User: The target is a bacterial protein with a MarR-type helix-turn-helix domain. What site does this nanobody face?

Target sequence: MREVSNMLEAMELLRRRVHREMPIQHIVLLLTVAENPGITMPELVTRLDMPQGTVSRNVKILSSYVEWENGVARTRGRNLLRTLPDADNRHVLAVFLTGRGEALVQELGRTVGGSRSDGLAPKPVHRSDYAAGGLGLH

Starting nanobody: QVQLVETGGGLVQAGGSLRLSCATSGFDVEWQNMGWYRQAPGKERELVASIAINGIINYADSVKGRFTISRDNAKNTISLEMNSLKPDDTAVYYCNIDGDPYTDEDNWGQGTQVTVSS

A model of the two together, with the target as the first chain:
């Protein structure tokens, strides 16, 4: 079944690029930010029914942060998200994708959608030189 | 299945050079924070050098200026060029994902022995 195969390929992409045991809550959080750029941490709590501490930890893990260990700085995290003080309420953080996060989500979308960029040509040629939908579209 | 295979170790005189290589499979080195580690007999494994997803490189003070970490995305490898070797550099050297402590991975290879004689 093609839809299941596309979904499996997308999940394997996440496992290869991010982590072999990537938690579903990280996947859901990442995709929610992709659909709602600038969503705040409190909004993520409500939208995902995810406790505040869990949202904070998951956003941190999906971001980039510096950790000090025995006096040595190390860069940690997945570099998929970034945060900024919210424009309307500077006491909360708004969450965005990084460029790497955007690239990953775009590839996931192409994988799930079958990666057909023609849109118009109903030919049975399945080359991935464009996204599905009749016309090398958007 | 994640695999890491270290090569390039050997016996070398003090002041000499070695280049270690880490062949990886099951993941893309471009998408991981990666590190080289070493473990001398009776000591804990320690981070020697790291290269982050965003390209930031860090070295332990004891090797700074002598060792160079690099990443080759096309070959899916990381390397450690070691110059001006000292007897204190004698250890088994390992590469691994420089993972989040919360989600530590247990993917250690056999390592490669580096022995520096005076």
């Amino acid at each position: 079944m093609r839809e299941v195969s596309n979904m499996l390929e997308a999940m394997e992409l996440l496992r290869r690029r991010v982590h072999r045991e990537m938690p579903i809550q990280h996947i859901v959080l990442l995709l929610t930010v992709a659909e709602n750029p600038g969503i705040t941490m409190p909004e993520l709590v409500t939208r995902l029914d995810m406790p505040q501490g869990t949202v904070s930890r998951n956003v941190k893990i999906l971001s980039s942060y510096v950790e000090w260990e025995n006096g040595v700085a190390r860069t940690r995290g997945r570099n998929l998200l970034r945060t900024l003080p919210d424009a309307d309420n500077r006491h909360v953080l708004a969450v965005f994708l990084t460029g790497r996060g955007e690239a990953l989500v775009q590839e996931l979308g192409r994988t799930v959608g079958g990666s057909r960029s023609d849109g118009l040509a109903p030919k049975p040629v399945h080359r991935s030189d464009y996204a599905a939908g009749g016309l090398g579209l958007h | 299945q994640v695999q890491l295979v270290e090569t390039g170790g050997g016996l070398v005189q003090a002041g000499g050079s070695l280049r270690l290589s880490c062949a990886t499979s099951g993941f893309d080195v471009e998408w991981q924070n990666m590190g080289w580690y070493r473990q001398a007999p009776g000591k804990e494994r320690e981070l020697v050098a790291s290269i982050a997803i965003n390209g930031i490189i860090n070295y332990a003070d004891s090797v700074k200026g002598r060792f160079t970490i690099s990443r080759d995305n096309a070959k899916n490898t990381i390397s450690l060029e070691m110059n001006s070797l000292k007897p204190d550099d004698t250890a088994v050297y390992y590469c691994n994902i420089d993972g989040d402590p919360y989600t530590d991975e247990d993917n250690w290879g056999q390592g490669t022995q580096v022995t520096v004689s005076s």

Reply: The site is rich in arginine, spanning target Arg16 to Arg20, a strand and loop from Arg74 to Asn79, and helical Arg100 and Leu104. Numbering is sequential along each chain, with no antibody scheme. None of these binders has been made or assayed, so all structures and outcomes are predictions.

User: Each step builds on the current lead, the best design so far. What does the binder substitution p.Phe27Asp do?

Reply: Phe27, in CDR1, only grazes target Arg16. The variant ranks about the same and is not kept. Asp27 forms a salt bridge with target Arg20, but binder Gln32 loses a hydrogen bond, so gains and losses may cancel.

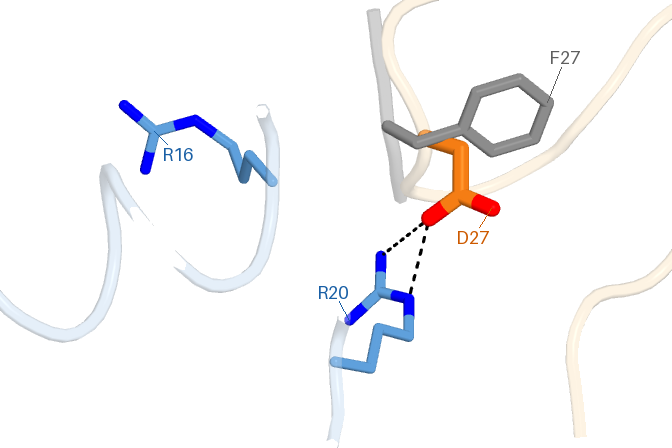
The p.Phe27Asp substitution, with the old side chain gray, the new one orange, and target Arg16 and Arg20 blue. The close-ups each come from a single predicted structure, whose polar contacts are dashed; the text follows the consensus of the predictions, so the two can differ.

User: And p.Phe27Gln?

Reply: Replacing the same phenylalanine beside target Arg16, this ranks better and becomes the current lead. The binder shifts, and Gln27 hydrogen-bonds to the target's Arg15 backbone while resting against Arg20. Its amide can donate a hydrogen bond, unlike phenylalanine or aspartate, which may explain the gain.

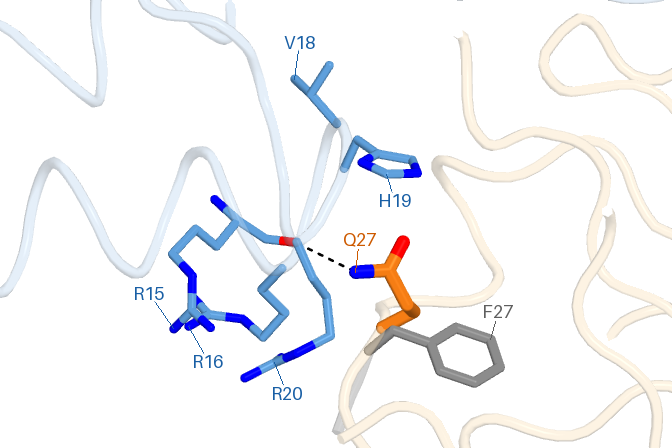
The p.Phe27Gln substitution with target Arg15, Arg16 and Arg20.

User: What about p.Trp31Glu, p.Asp100Thr, p.Tyr102Thr and p.Asp106Gln together?

Reply: Trp31 in CDR1 lies against target Arg17, Arg100 and Leu104. In CDR3, Asp100 meets target His19, Tyr102 meets target Pro23 and His26, and Asp106 skims target Arg74 and Arg76. The variant ranks far worse and cannot be placed reliably. Losing two aromatic surfaces is a plausible cause, but no substitution is isolated.

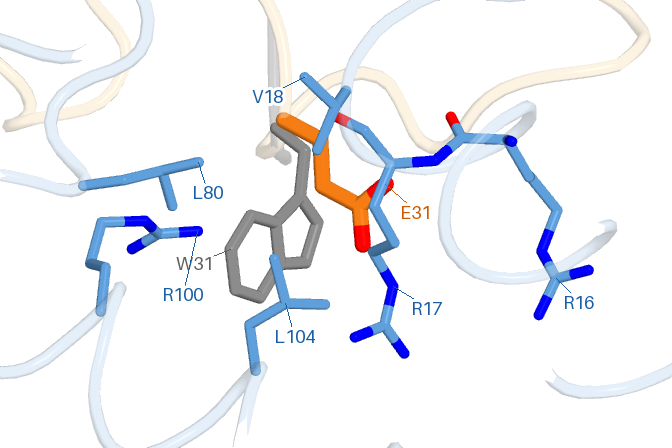
The p.Trp31Glu substitution, laid onto the earlier pose, near target Arg17, Arg100 and Leu104.

User: How do p.Asn33Gln, p.Ser50Met, p.Ile53Trp and p.Asn54Arg fare?

Reply: Asn33 in CDR1 hydrogen-bonds to the target backbone at Thr75 and Gly77, as Ser50 in CDR2 does at Ala73. Ile53 lies against target Arg78, Asn79 and Arg100, and Asn54 grazes that Asn79. The modelled interaction gets much weaker. Met50 and Trp53 add packing, but the bonds to target Gly77 and Ala73 disappear, suggesting that bulk here is a poor trade for polar fit.

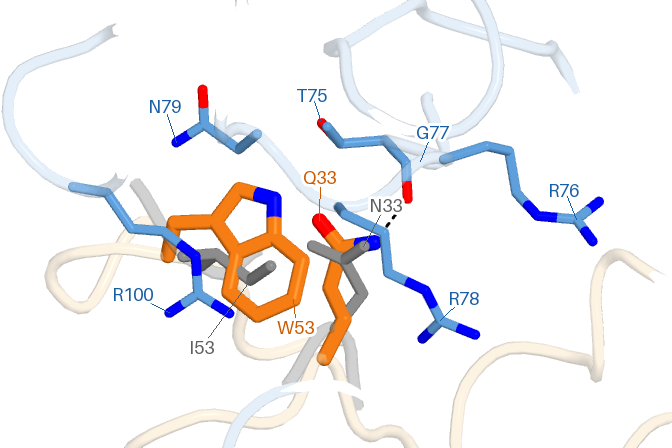
The p.Ile53Trp and p.Asn33Gln substitutions with target Thr75 to Asn79 and Arg100.

User: What happens with p.Asn33Gly alone?

Reply: Asn33 holds the backbone of target Thr75 and Gly77, and replacing it is predicted to be harmful. Gly33 merely brushes target Arg74. New packing in CDR2 apparently cannot make up for the missing amide's hydrogen bonds.

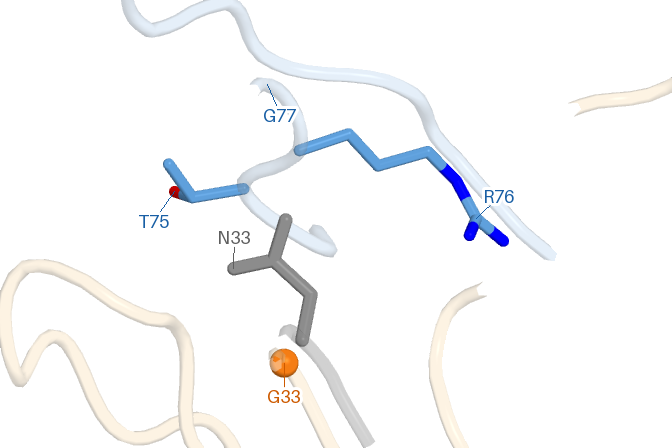
The p.Asn33Gly substitution beside target Thr75, Arg76 and Gly77.

User: And p.Asn54Trp?

Reply: Asn54 has only a glancing contact with target Asn79. This step ranks worse. Trp54 settles against target Ser64, Thr75 and Asn79, while framework Leu47 loses target Glu69. The contacts do not clearly explain the decline.

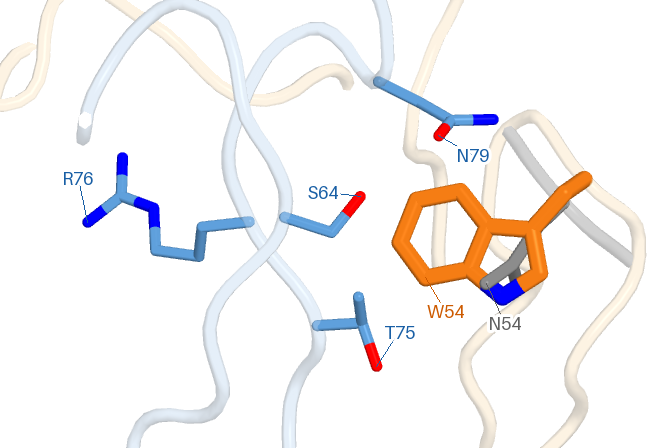
The p.Asn54Trp substitution with target Ser64, Thr75 and Asn79.

User: What does p.Pro101Leu do?

Reply: Pro101 in CDR3 rests on target Ile61. The substitution is predicted to be harmless, but brings no gain and is not kept. Leu101 just reaches target Tyr65, so the proline's packing seems dispensable.

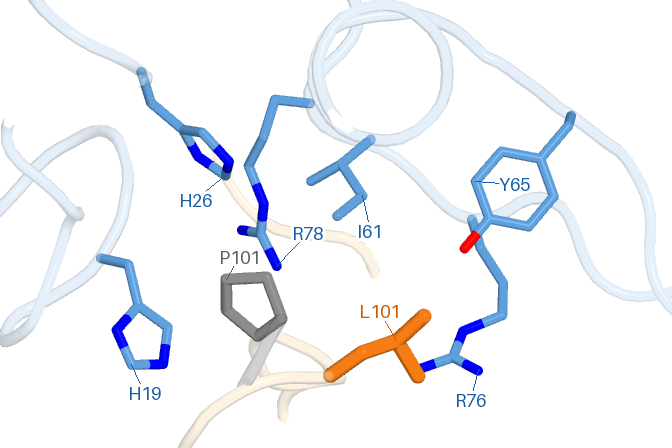
The p.Pro101Leu substitution near target Ile61 and Tyr65.

User: How about p.Asn33Thr with p.Pro101Ser?

Reply: Asn33 bonds to target Thr75 and Gly77, and Pro101 meets target Ile61. The pair ranks far worse. Both new residues make only faint contacts. Threonine's shorter, branched side chain probably cannot reproduce the amide's bonds, though the serine may contribute too.

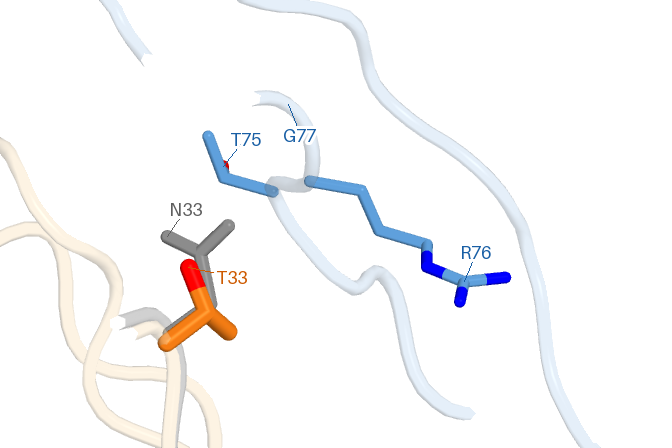
The p.Asn33Thr substitution beside target Thr75, Arg76 and Gly77.

User: And p.Asp104Glu?

Reply: Asp104 in CDR3 has no persistent target partner. The modelled interaction is about as strong as before, and the current lead stays. Glu104 finds no steady partner either, which may be why its extra length matters little.

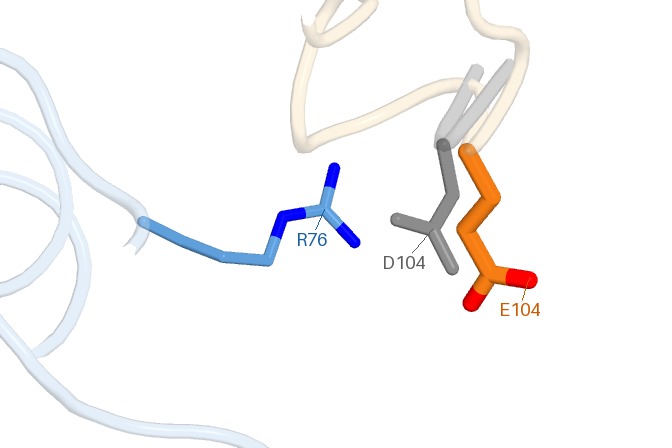
The p.Asp104Glu substitution with target Arg76.

User: What about p.Gln27Phe, p.Glu30Asp, p.Gln32Asn and p.Ile53Val?

Reply: Gln27 contacts target Arg15 and Arg20, and Glu30 forms a salt bridge with target Arg100. Gln32 bonds to target Arg78 and the Arg17 backbone, while Ile53 meets target Arg78, Asn79 and Arg100. The combination ranks worse. The binder shifts, and these positions lose the salt bridge, the bonds to target Arg15 and Arg17, and packing against target Arg20 and Arg78. Shortening three side chains and undoing the earlier gain may share the blame.

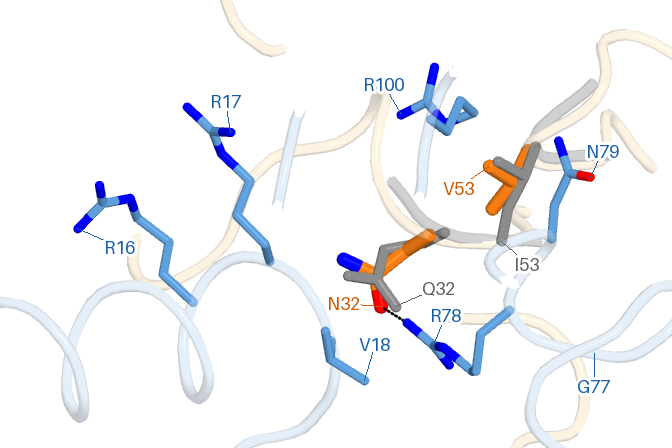
The p.Ile53Val and p.Gln32Asn substitutions with target Arg17, Arg78, Asn79 and Arg100.

User: What does p.Asn33Leu do?

Reply: It replaces the amide bonded to target Thr75 and Gly77, and is predicted to be very harmful. Leu33 leans on target Arg76 but makes neither bond. Since leucine is close to asparagine in size, filling the space seems insufficient.

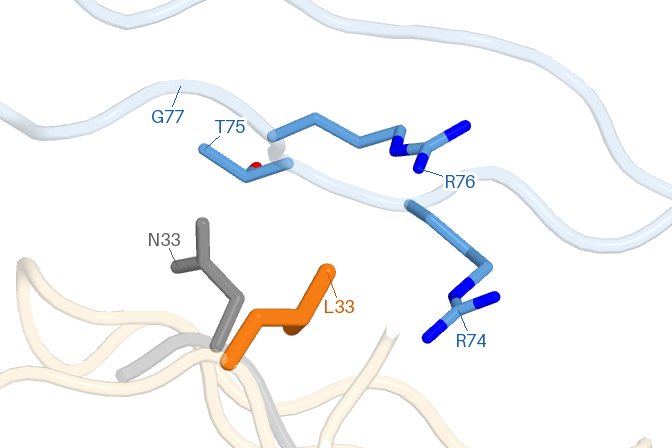
The p.Asn33Leu substitution beside target Arg74 to Gly77.

User: And p.Trp31Lys, p.Gln32Glu, p.Asn33Trp and p.Tyr102Glu?

Reply: Trp31 covers target Arg17, Arg100 and Leu104, and Gln32 bonds to target Arg17 and Arg78. Asn33 holds target Thr75 and Gly77, and Tyr102 meets target Pro23 and His26. This ranks far worse, with no dependable binding geometry. Lysine among arginines and tryptophan in place of a small amide could both hurt, but their effects cannot be separated from the rest.

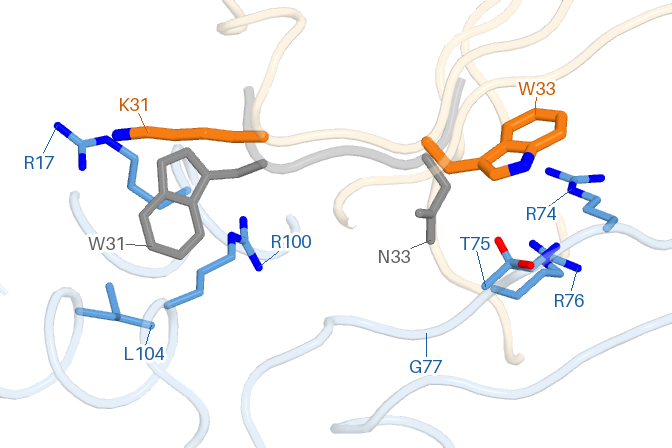
The p.Trp31Lys and p.Asn33Trp substitutions with target Arg17, Thr75, Gly77, Arg100 and Leu104.

User: How do p.Gln27Arg and p.Trp31Phe fare?

Reply: Gln27 engages target Arg15 and Arg20, while Trp31 spans target Arg17, Arg100 and Leu104. The modelled interaction gets weaker. Arg27 makes only light contacts, and Phe31 retains just target Arg17. Charge repulsion, the smaller ring or both may be responsible.

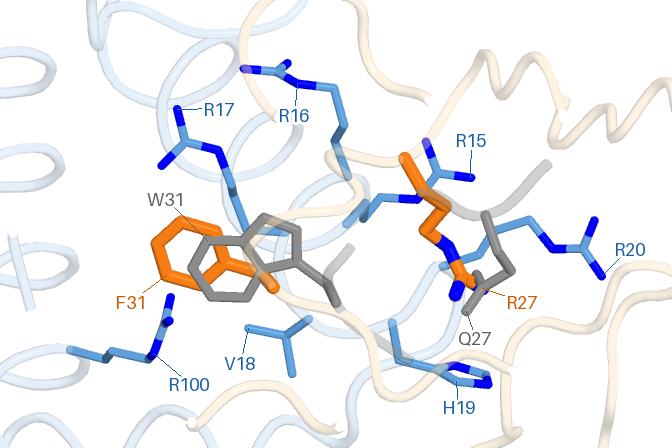
The p.Trp31Phe and p.Gln27Arg substitutions with target Arg15 to Arg20 and Arg100.

User: What about p.Gln32Phe, p.Gly99Asn, p.Pro101Asp and p.Asp106Glu?

Reply: Gln32 bonds to target Arg17 and Arg78, and Pro101 rests on target Ile61. Gly99 grazes target His19 and Arg78, and Asp106 grazes target Arg74 and Arg76. The set is predicted to be helpful, and all four enter the current lead. Phe32 lies against target Arg16, Arg17 and Val18, and Asn99 against target His19, while Asp101 and Glu106 have no stable partners. The added packing may outweigh the lost hydrogen bonds, though no single substitution can be credited.

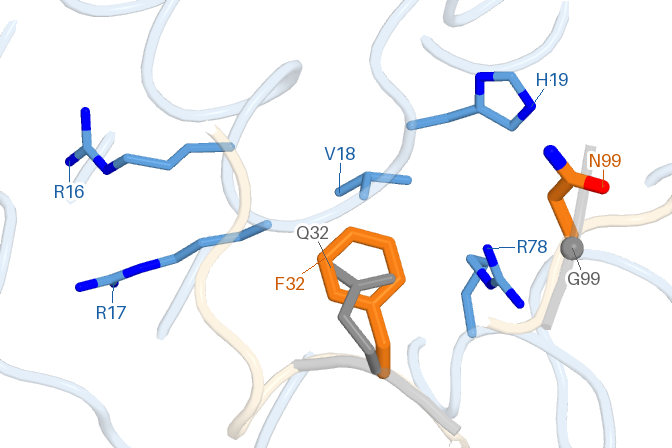
The p.Gln32Phe and p.Gly99Asn substitutions with target Arg16 to His19 and Arg78.

User: And p.Asn54Asp with p.Asp100Glu?

Reply: Asn54 brushes target Asn79, and Asp100 now sits against target Ile61. The pair ranks better and is carried forward. Asp54 keeps the same light contact. Glu100 retains target Ile61 and adds packing on target His19, a backbone hydrogen bond to target Arg76 and a salt bridge with target Arg78. Glutamate's longer reach is a likely reason, although Asp54's charge may also suit this basic surface.

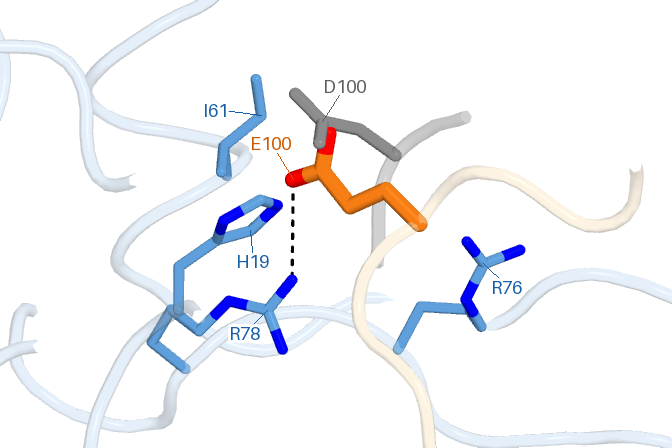
The p.Asp100Glu substitution with target His19, Ile61, Arg76 and Arg78.

User: What happens with p.Glu30Ile, p.Ala52Pro, p.Asp54Trp and p.Asn96Asp?

Reply: Glu30 makes a backbone hydrogen bond to target Arg100, and Ala52 rests on target Thr75. Asp54 grazes target Asn79, and Asn96 in CDR3 bonds to target Arg74. This step is predicted to be very harmful, leaving no trustworthy pose to explain it. Proline might distort CDR2, and tryptophan at binder position 54 already ranks worse alone.

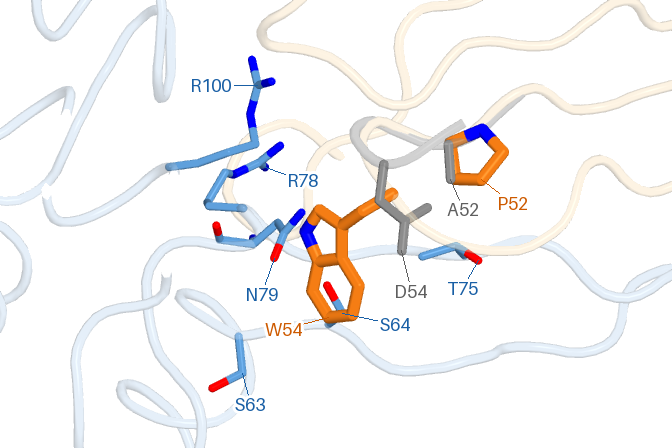
The p.Asp54Trp and p.Ala52Pro substitutions, laid onto the earlier pose, near target Ser64, Thr75 and Asn79.

User: And p.Asn33Asp?

Reply: In the current lead, Asn33 bonds through its backbone to target Arg74, holds the backbone of target Thr75 and Gly77, and lies against target Thr75 and Arg76. The modelled interaction gets much weaker. Asp33 keeps only the packing on target Thr75. Aspartate has asparagine's shape but lacks its side-chain hydrogen-bond donor, which probably matters more here than a complementary charge.

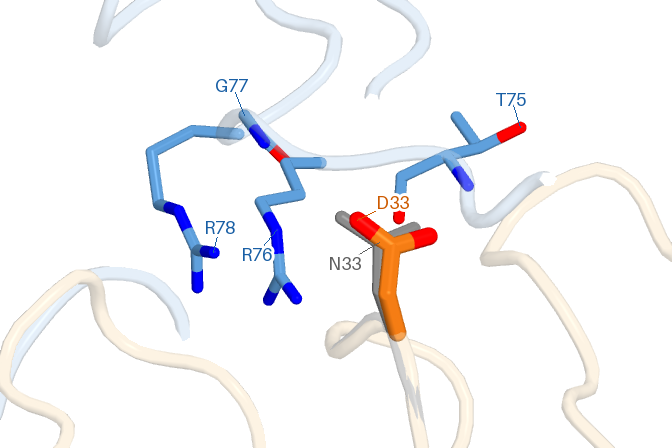
The p.Asn33Asp substitution beside target Thr75 to Arg78.

User: Which design comes out best overall?

Reply: The one carrying p.Phe27Gln, p.Gln32Phe, p.Asn54Asp, p.Gly99Asn, p.Asp100Glu, p.Pro101Asp and p.Asp106Glu. It ranks far better than the start, and its interface is predicted with confidence.

Its sequence: QVQLVETGGGLVQAGGSLRLSCATSGQDVEWFNMGWYRQAPGKERELVASIAIDGIINYADSVKGRFTISRDNAKNTISLEMNSLKPDDTAVYYCNIDNEDYTDEENWGQGTQVTVSS

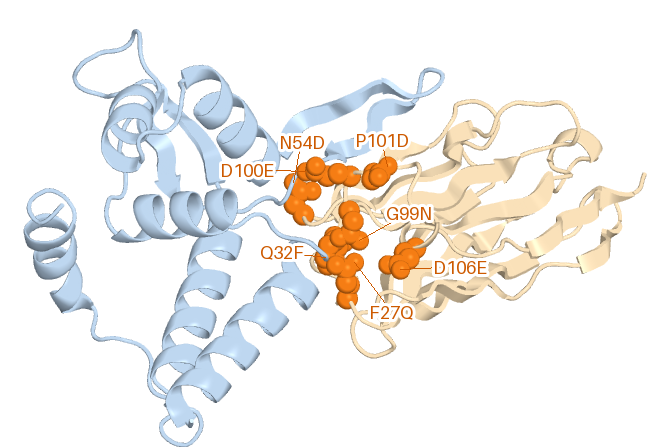
The whole final complex, with the target pale blue, the binder pale orange and side chains that differ from the start as orange spheres.

User: So what does this target want from a binder?

Reply: The predictions favor asparagine at binder position 33, bonding to the target backbone at Thr75 and Gly77. Every variant replacing it ranks worse, including three single substitutions. They also favor glutamine at binder position 27, reaching the target's Arg15 backbone.

Combined substitutions give less direct support for broad aromatic rings at binder Trp31 and Phe32 around target Arg17, for Asn99 against target His19, and for a long acidic side chain at Glu100 reaching target Arg78. Binder Asp28 and Asp98 supply further modelled salt bridges, though neither is varied.

The predictions argue against tryptophan at binder position 54 and, more tentatively, against shrinking Trp31 or putting positive charge in CDR1. Acidic residues can suit this arginine-rich site, but not at the expense of the hydrogen bonds made by binder Asn33.